Fitting a nanobody to a carrier domain

A mostly helical surface where oily side chains lie among acidic ones poses a chemical problem: a binder gains by covering nonpolar groups, but pays for any charge it buries without a partner. Here that surface belongs to a carrier domain-containing protein, and the binder is a nanobody. Every structure and outcome described is a computer's prediction of the interface, not a laboratory measurement.

Target sequence: MAQVTAVEAQQWLVEKIAHRLGVDPGAVSPEQYFDELDLDSTEALILAGEMENWLGFELGTTTLWYHPTIKDLAAHIAEESGQRATA

Starting nanobody: QVQLQESGGGLVEAGGSLRLSCLGSGLVDLLDAEGWFRQAPGKEREFVASIDLRTGTTNYADSVKGRFTISRDNAKNTVYLQMSSLKPEDTAVYYCAGKAYFQPTVWGQGTQVTVSS

A model of the two together, with the target as the first chain:
Amino acid sequence: MAQVTAVEAQQWLVEKIAHRLGVDPGAVSPEQYFDELDLDSTEALILAGEMENWLGFELGTTTLWYHPTIKDLAAHIAEESGQRATA
Amino acid sequence: QVQLQESGGGLVEAGGSLRLSCLGSGLVDLLDAEGWFRQAPGKEREFVASIDLRTGTTNYADSVKGRFTISRDNAKNTVYLQMSSLKPEDTAVYYCAGKAYFQPTVWGQGTQVTVSS
């Protein structure tokens, strides 16, 4: 079971999102809302699959209603990862 | 690409029940979750209930737990909100919502629910 820090998750998200968008990682702000990213639906689906494969567990899809930025999601991933490691 | 259409709103007395429906059309297979939000006059839109379309997991706002039930009929692409023990504070416009990871939330047009005392 993988444990992930908030820093690791944020870096992963920034780099993968930048790759899917074809931009430099510096152009992706952790404070941006996911709704603002201009990913088309196919790219978004690929990214979601890559994220869950990387984590080794599923995040509930409604998580993004509560954690709608890269930074907020990364913190949640770290918390969820730590809870799963102690369960 | 995805359209959501609410129905079933109306006027109901306190203590009563009402069932809202949300019909999805278009590329509904792209959604991973659907839910209901509501907005009362002078207030911000607030979460009511959600259902994860892959696992069936449901979530509810504390204010509606035990009174509202969300469900889905996959064959009809329809999500339901069964509302029971309705209170005047449940009066709001109810919006159906659809969500996929990393995509904007899809909203319906809203349906009015009015609970009279």

Residues are numbered sequentially along each chain, not by an antibody scheme. Substitutions are always in the binder, whose starting form has no reliable placement on the target.

Y101K, in the CDR3 loop, scores about level with the start. Where the tyrosine had no defined contacts, the lysine lies against target A48 and forms a salt bridge with target E52. This sensible charge pairing brings no clear gain, and the start remains the best design so far.

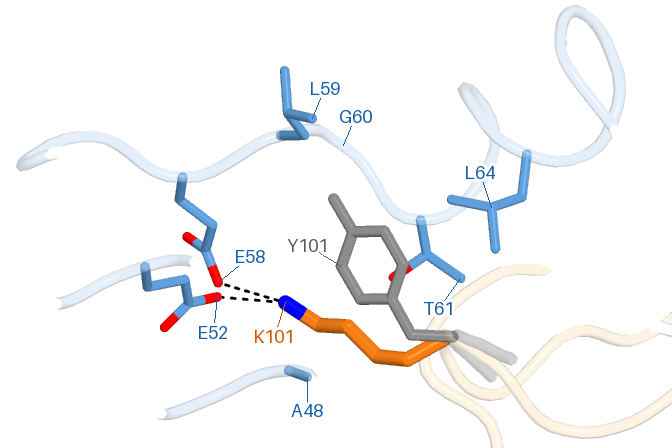
Y101K near target A48, E52 and T61, with the old side chain gray, the new one orange and target residues blue. Here and below, any dashes link polar atoms that lie close in one sampled model; the text goes by what most predictions agree on, which may be fewer bonds.

L27N, in CDR1, is predicted to be tolerated. The small polar asparagine finds no consistent partner on the target, and the substitution is set aside.

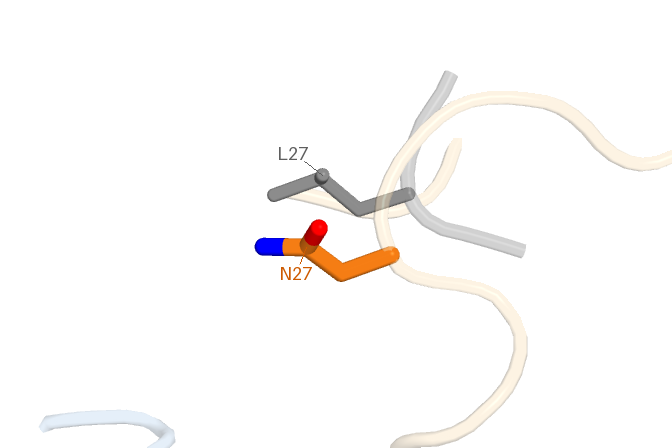
L27N, with no target residue near enough to draw.

D52Y/G98S/K99E scores below the start. It removes a negative charge from CDR2, while CDR3 loses a flexible glycine and has a charge reversed. Neither design docks convincingly, so contacts cannot explain the decline.

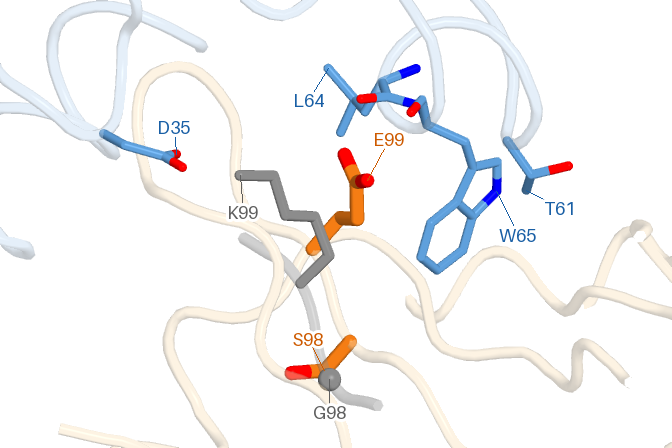
K99E and G98S with target D35, T61, L64 and W65.

D32E/A33Y/T105Y is predicted to be damaging. It lengthens an acid in CDR1 and adds aromatic rings to CDR1 and CDR3, but the binder still has no settled position from which to assign blame.

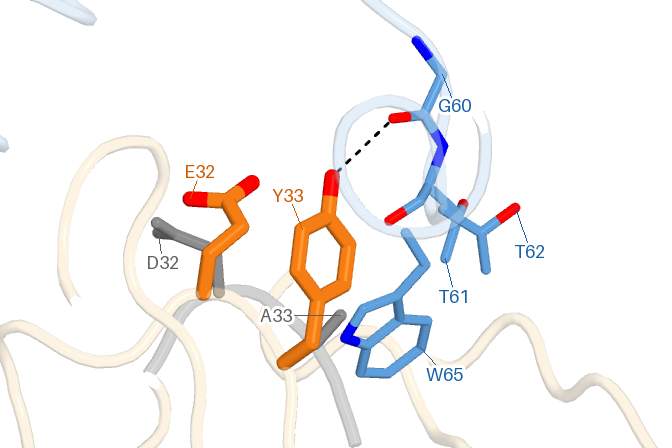
A33Y and D32E with target G60, T61, T62 and W65.

A33D scores much the same as the start. Placement stays uncertain with either a methyl group or a carboxylate at this CDR1 position, and the variant is not kept.

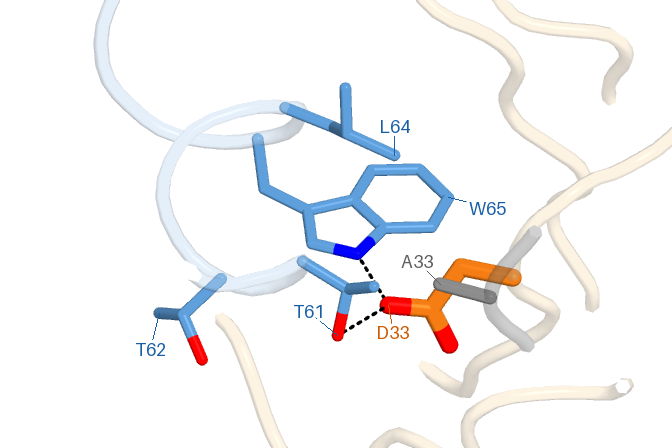
A33D with target T61, T62, L64 and W65.

For L30I/S50L/Y101P, the score falls below that of the start. Proline removes an aromatic ring and restricts the CDR3 backbone, but with two other changes and no dependable structure, the cause is unknown.

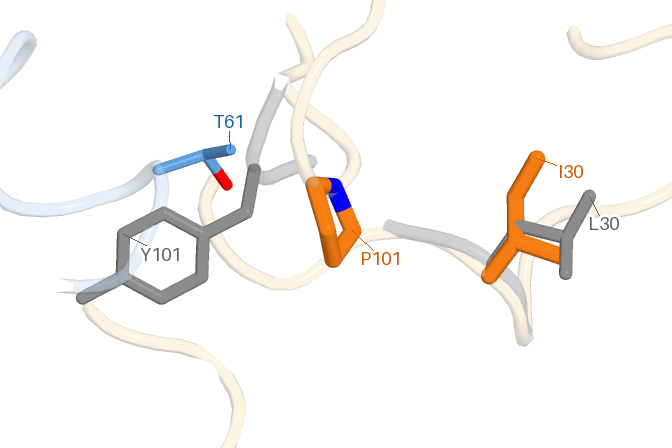
Y101P and L30I near target T61, with the old binder laid onto the new pose.

L27N/K99V/Y101F scores far above the start and becomes the best design so far. The binder now has a defined position: its V99 rests against target L64 and W65, and its F101 sits among target M51, L59, T61 and L64. Losing lysine's charge and tyrosine's hydroxyl plausibly makes CDR3 easier to bury in this largely nonpolar patch. N27 still lacks a stable contact and made no difference alone, which points toward the CDR3 pair without isolating either member.

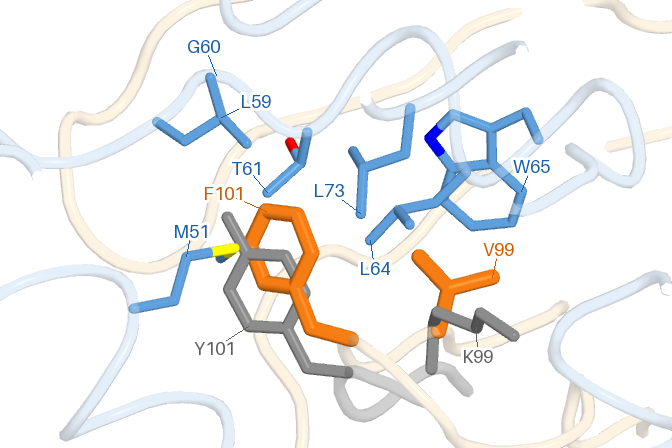
Y101F and K99V with target M51, L59, T61, L64 and W65.

Added to that design, D32Y is predicted to be advantageous. The aspartate only grazed target T61, whereas the tyrosine spreads across L45, A48 and T61, a surface likely better suited to a ring than to a charge. Other contacts shift too: binder L30 reaches target L45, binder R54 meets target E58, and binder F101 trades target T61 for A48, while binder N59 loses its hydrogen bond to target T62. This is now the best design so far.

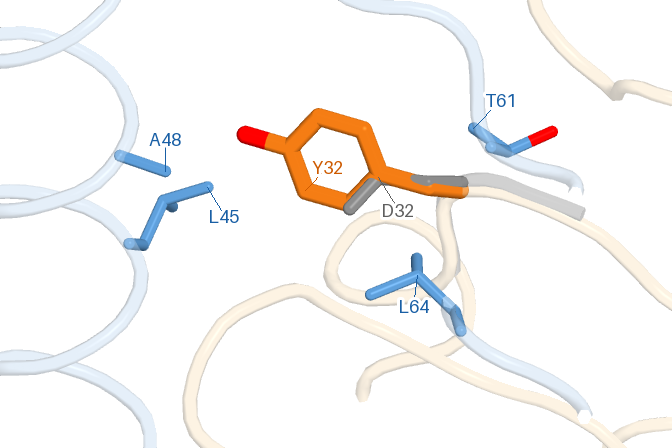
D32Y with target L45, A48, T61 and L64.

Q103W, in CDR3, scores far below that design. The glutamine hydrogen-bonded to the backbone of target L39 and lay against S41 and A44. With tryptophan, the binder can no longer be placed reliably, perhaps because these surroundings cannot accommodate the extra bulk or make up for the missing bond.

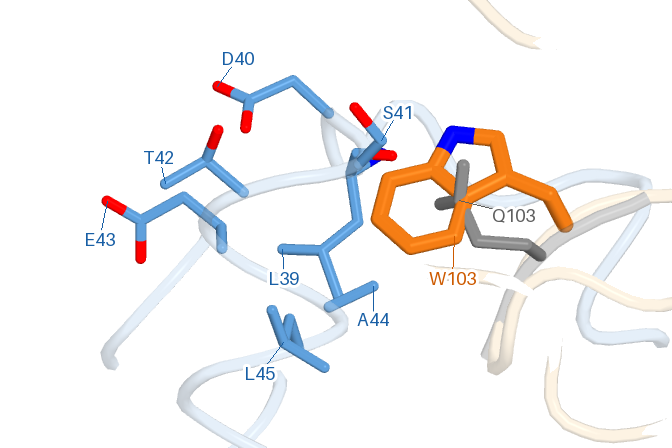
Q103W laid onto the earlier design's pose, with target L39, D40, S41 and A44.

F102L is predicted to be severely damaging. The CDR3 phenylalanine occupied a hydrophobic pocket lined by target L13, F34, A44, L47, A48, M51 and L73. Leucine is also oily, yet the docking becomes uncertain, suggesting that the pocket needs the ring's size or flat shape.

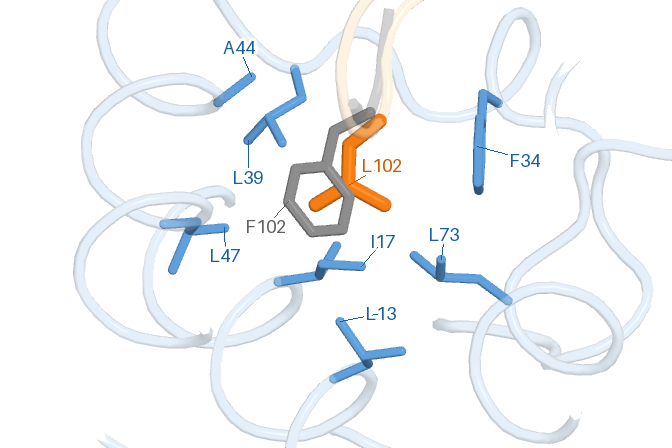
F102L with target L13, I17, F34, L47 and L73.

F102I also scores far below the best design so far. Isoleucine has leucine's volume but branches nearer the backbone, and it too leaves no trustworthy interface. Rearranging a smaller side chain apparently cannot replace the ring.

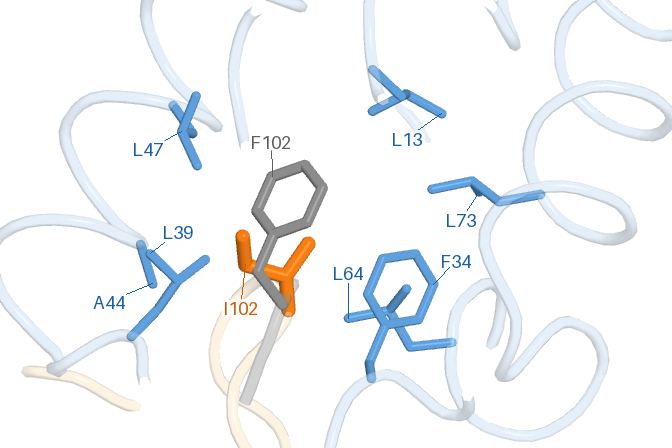
F102I with target L13, F34, A44, L47 and L73.

With S50T/D52E/Q103W, the predicted effect is strongly damaging. In CDR2, binder S50 touched target W65 and binder D52 hydrogen-bonded to target T61. Both are enlarged as Q103's backbone bond is given up, and the defined arrangement disappears. Q103W was damaging alone, so the CDR2 changes cannot be judged individually.

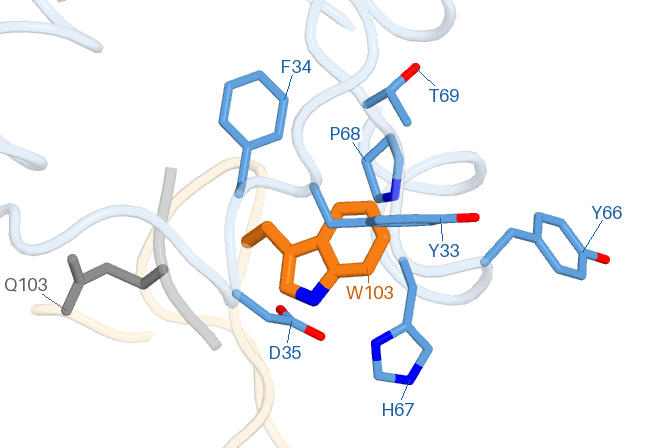
Q103W laid onto the earlier design's pose, with target Y33, F34, D35 and Y66.

Y32N/G35R/F102S scores far below the best design so far. Small polar groups replace the ring covering target L45, A48 and T61 and the ring in the pocket, while a bulky arginine replaces a glycine that brushed target W65. Any of these could account for the loss of a clear placement, though the F102 change fits the earlier results there.

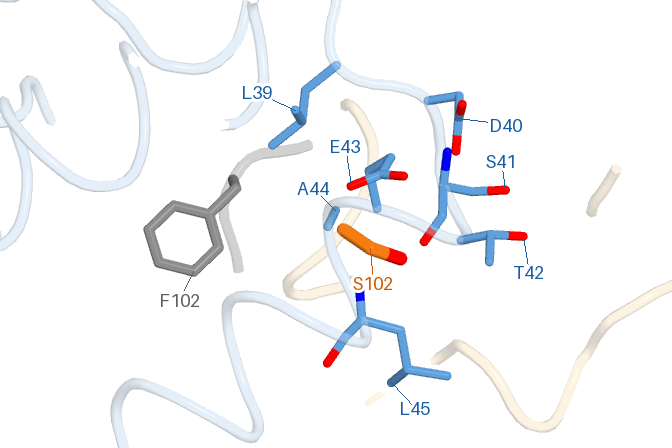
F102S laid onto the earlier design's pose, with target L39, D40, S41 and A44.

G35T/V99I/Q103T is predicted to be very damaging as well. It adds bulk at two positions by target W65 and shortens the side chain that reached the backbone of target L39. Crowding or lost reach might explain why the docking becomes unreliable, but the effects cannot be separated.

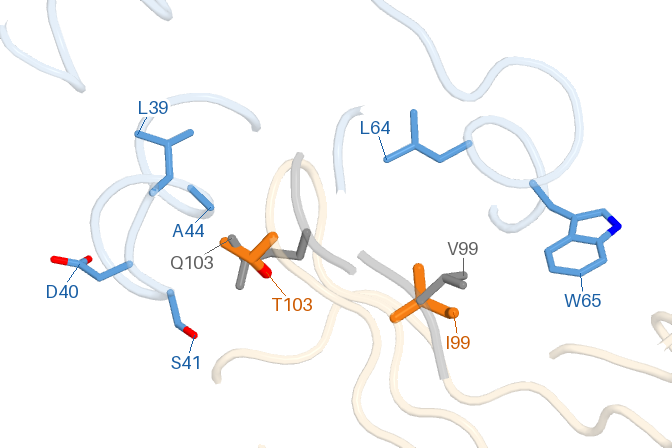
Q103T and V99I with target L39, S41, A44, L64 and W65.

Y32I/D52N/V99L scores far below the best design so far. It removes the CDR1 ring, neutralizes the aspartate bonded to target T61 and enlarges the valine against target L64 and W65. Hydrophobic and polar character are broadly preserved, yet no credible interface remains, hinting that exact shape or charge matters somewhere in this set.

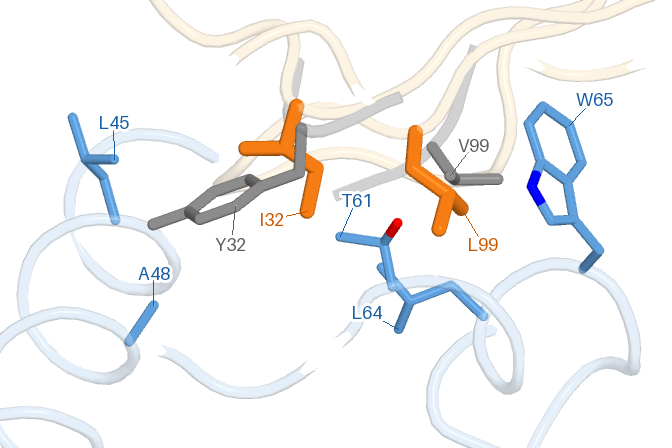
V99L and Y32I laid onto the earlier design's pose, with target L45, A48, T61, L64 and W65.

A33D/D52E/Q103W scores far above the best design so far and takes its place. Binder A33 simply leaned on target W65; D33 keeps that contact and hydrogen-bonds to both T61 and W65. Binder E52 now only skims target T61, so D33 seems to take over the role of D52. Binder W103 gives up the backbone bond but covers target D40, S41 and A44. Elsewhere, binder N27 gains a hydrogen bond to target S41, binder L30 reaches target A44 and binder F101 regains target T61, while binder Y32 leaves target L45 and binder F102 leaves target F34.

Context evidently matters. A33D did nothing for the undocked start, and Q103W was damaging both alone and with S50T/D52E. Perhaps D33's hydrogen bonds steady an arrangement in which the tryptophan fits, but no variant tests A33D alone in the docked binder.

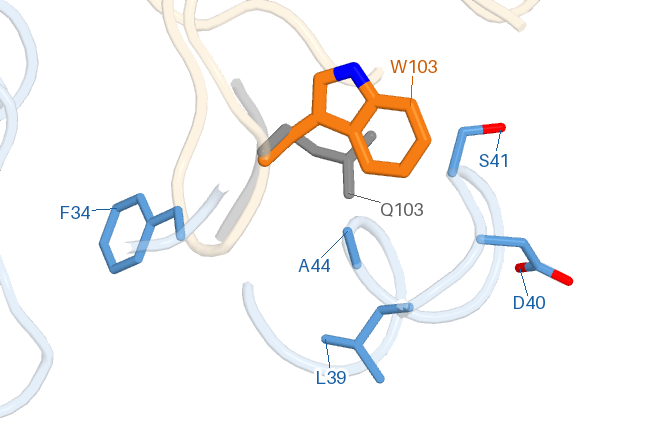
Q103W with target F34, L39, D40, S41 and A44.

The overall best design therefore carries L27N/D32Y/A33D/D52E/K99V/Y101F/Q103W. It scores far above the start, and its interface is predicted with confidence.

Final nanobody: QVQLQESGGGLVEAGGSLRLSCLGSGNVDLLYDEGWFRQAPGKEREFVASIELRTGTTNYADSVKGRFTISRDNAKNTVYLQMSSLKPEDTAVYYCAGVAFFWPTVWGQGTQVTVSS

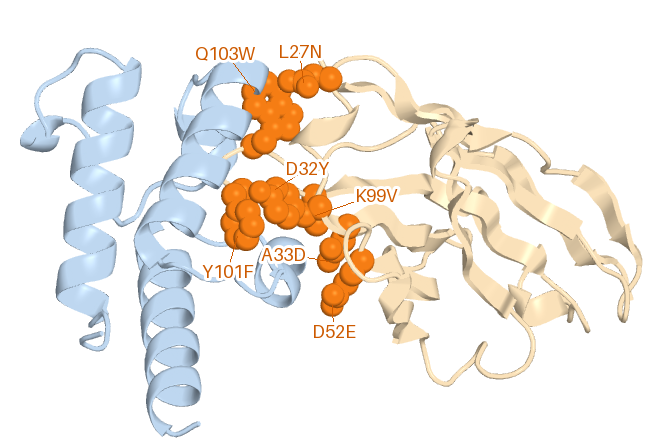
The whole final complex, with the target pale blue, the binder pale orange and side chains that differ from the start as orange spheres.

For this target, the predictions favor a hydrophobic CDR3 core. Binder position 102 wants phenylalanine in the pocket around target L13, I17, L47, M51 and L73. Beside it, the favored designs place another phenylalanine at 101 against target M51, L59 and L64, and a compact valine at 99 against target L64 and W65. In CDR1, tyrosine is preferred to aspartate at 32, over target A48 and T61.

Around that core, the predictions favor matched polar groups: binder D33 with target T61 and W65, binder N27 with target S41, and binder R54 in salt bridges with target E52 and E58. Tryptophan at 103 is favored only in the company of D33 and E52. Avoid shrinking F102 or introducing W103 alone, and be wary of removing Y32 or enlarging binder positions 35, 50 and 99 near target W65, although those changes were only tried in combinations.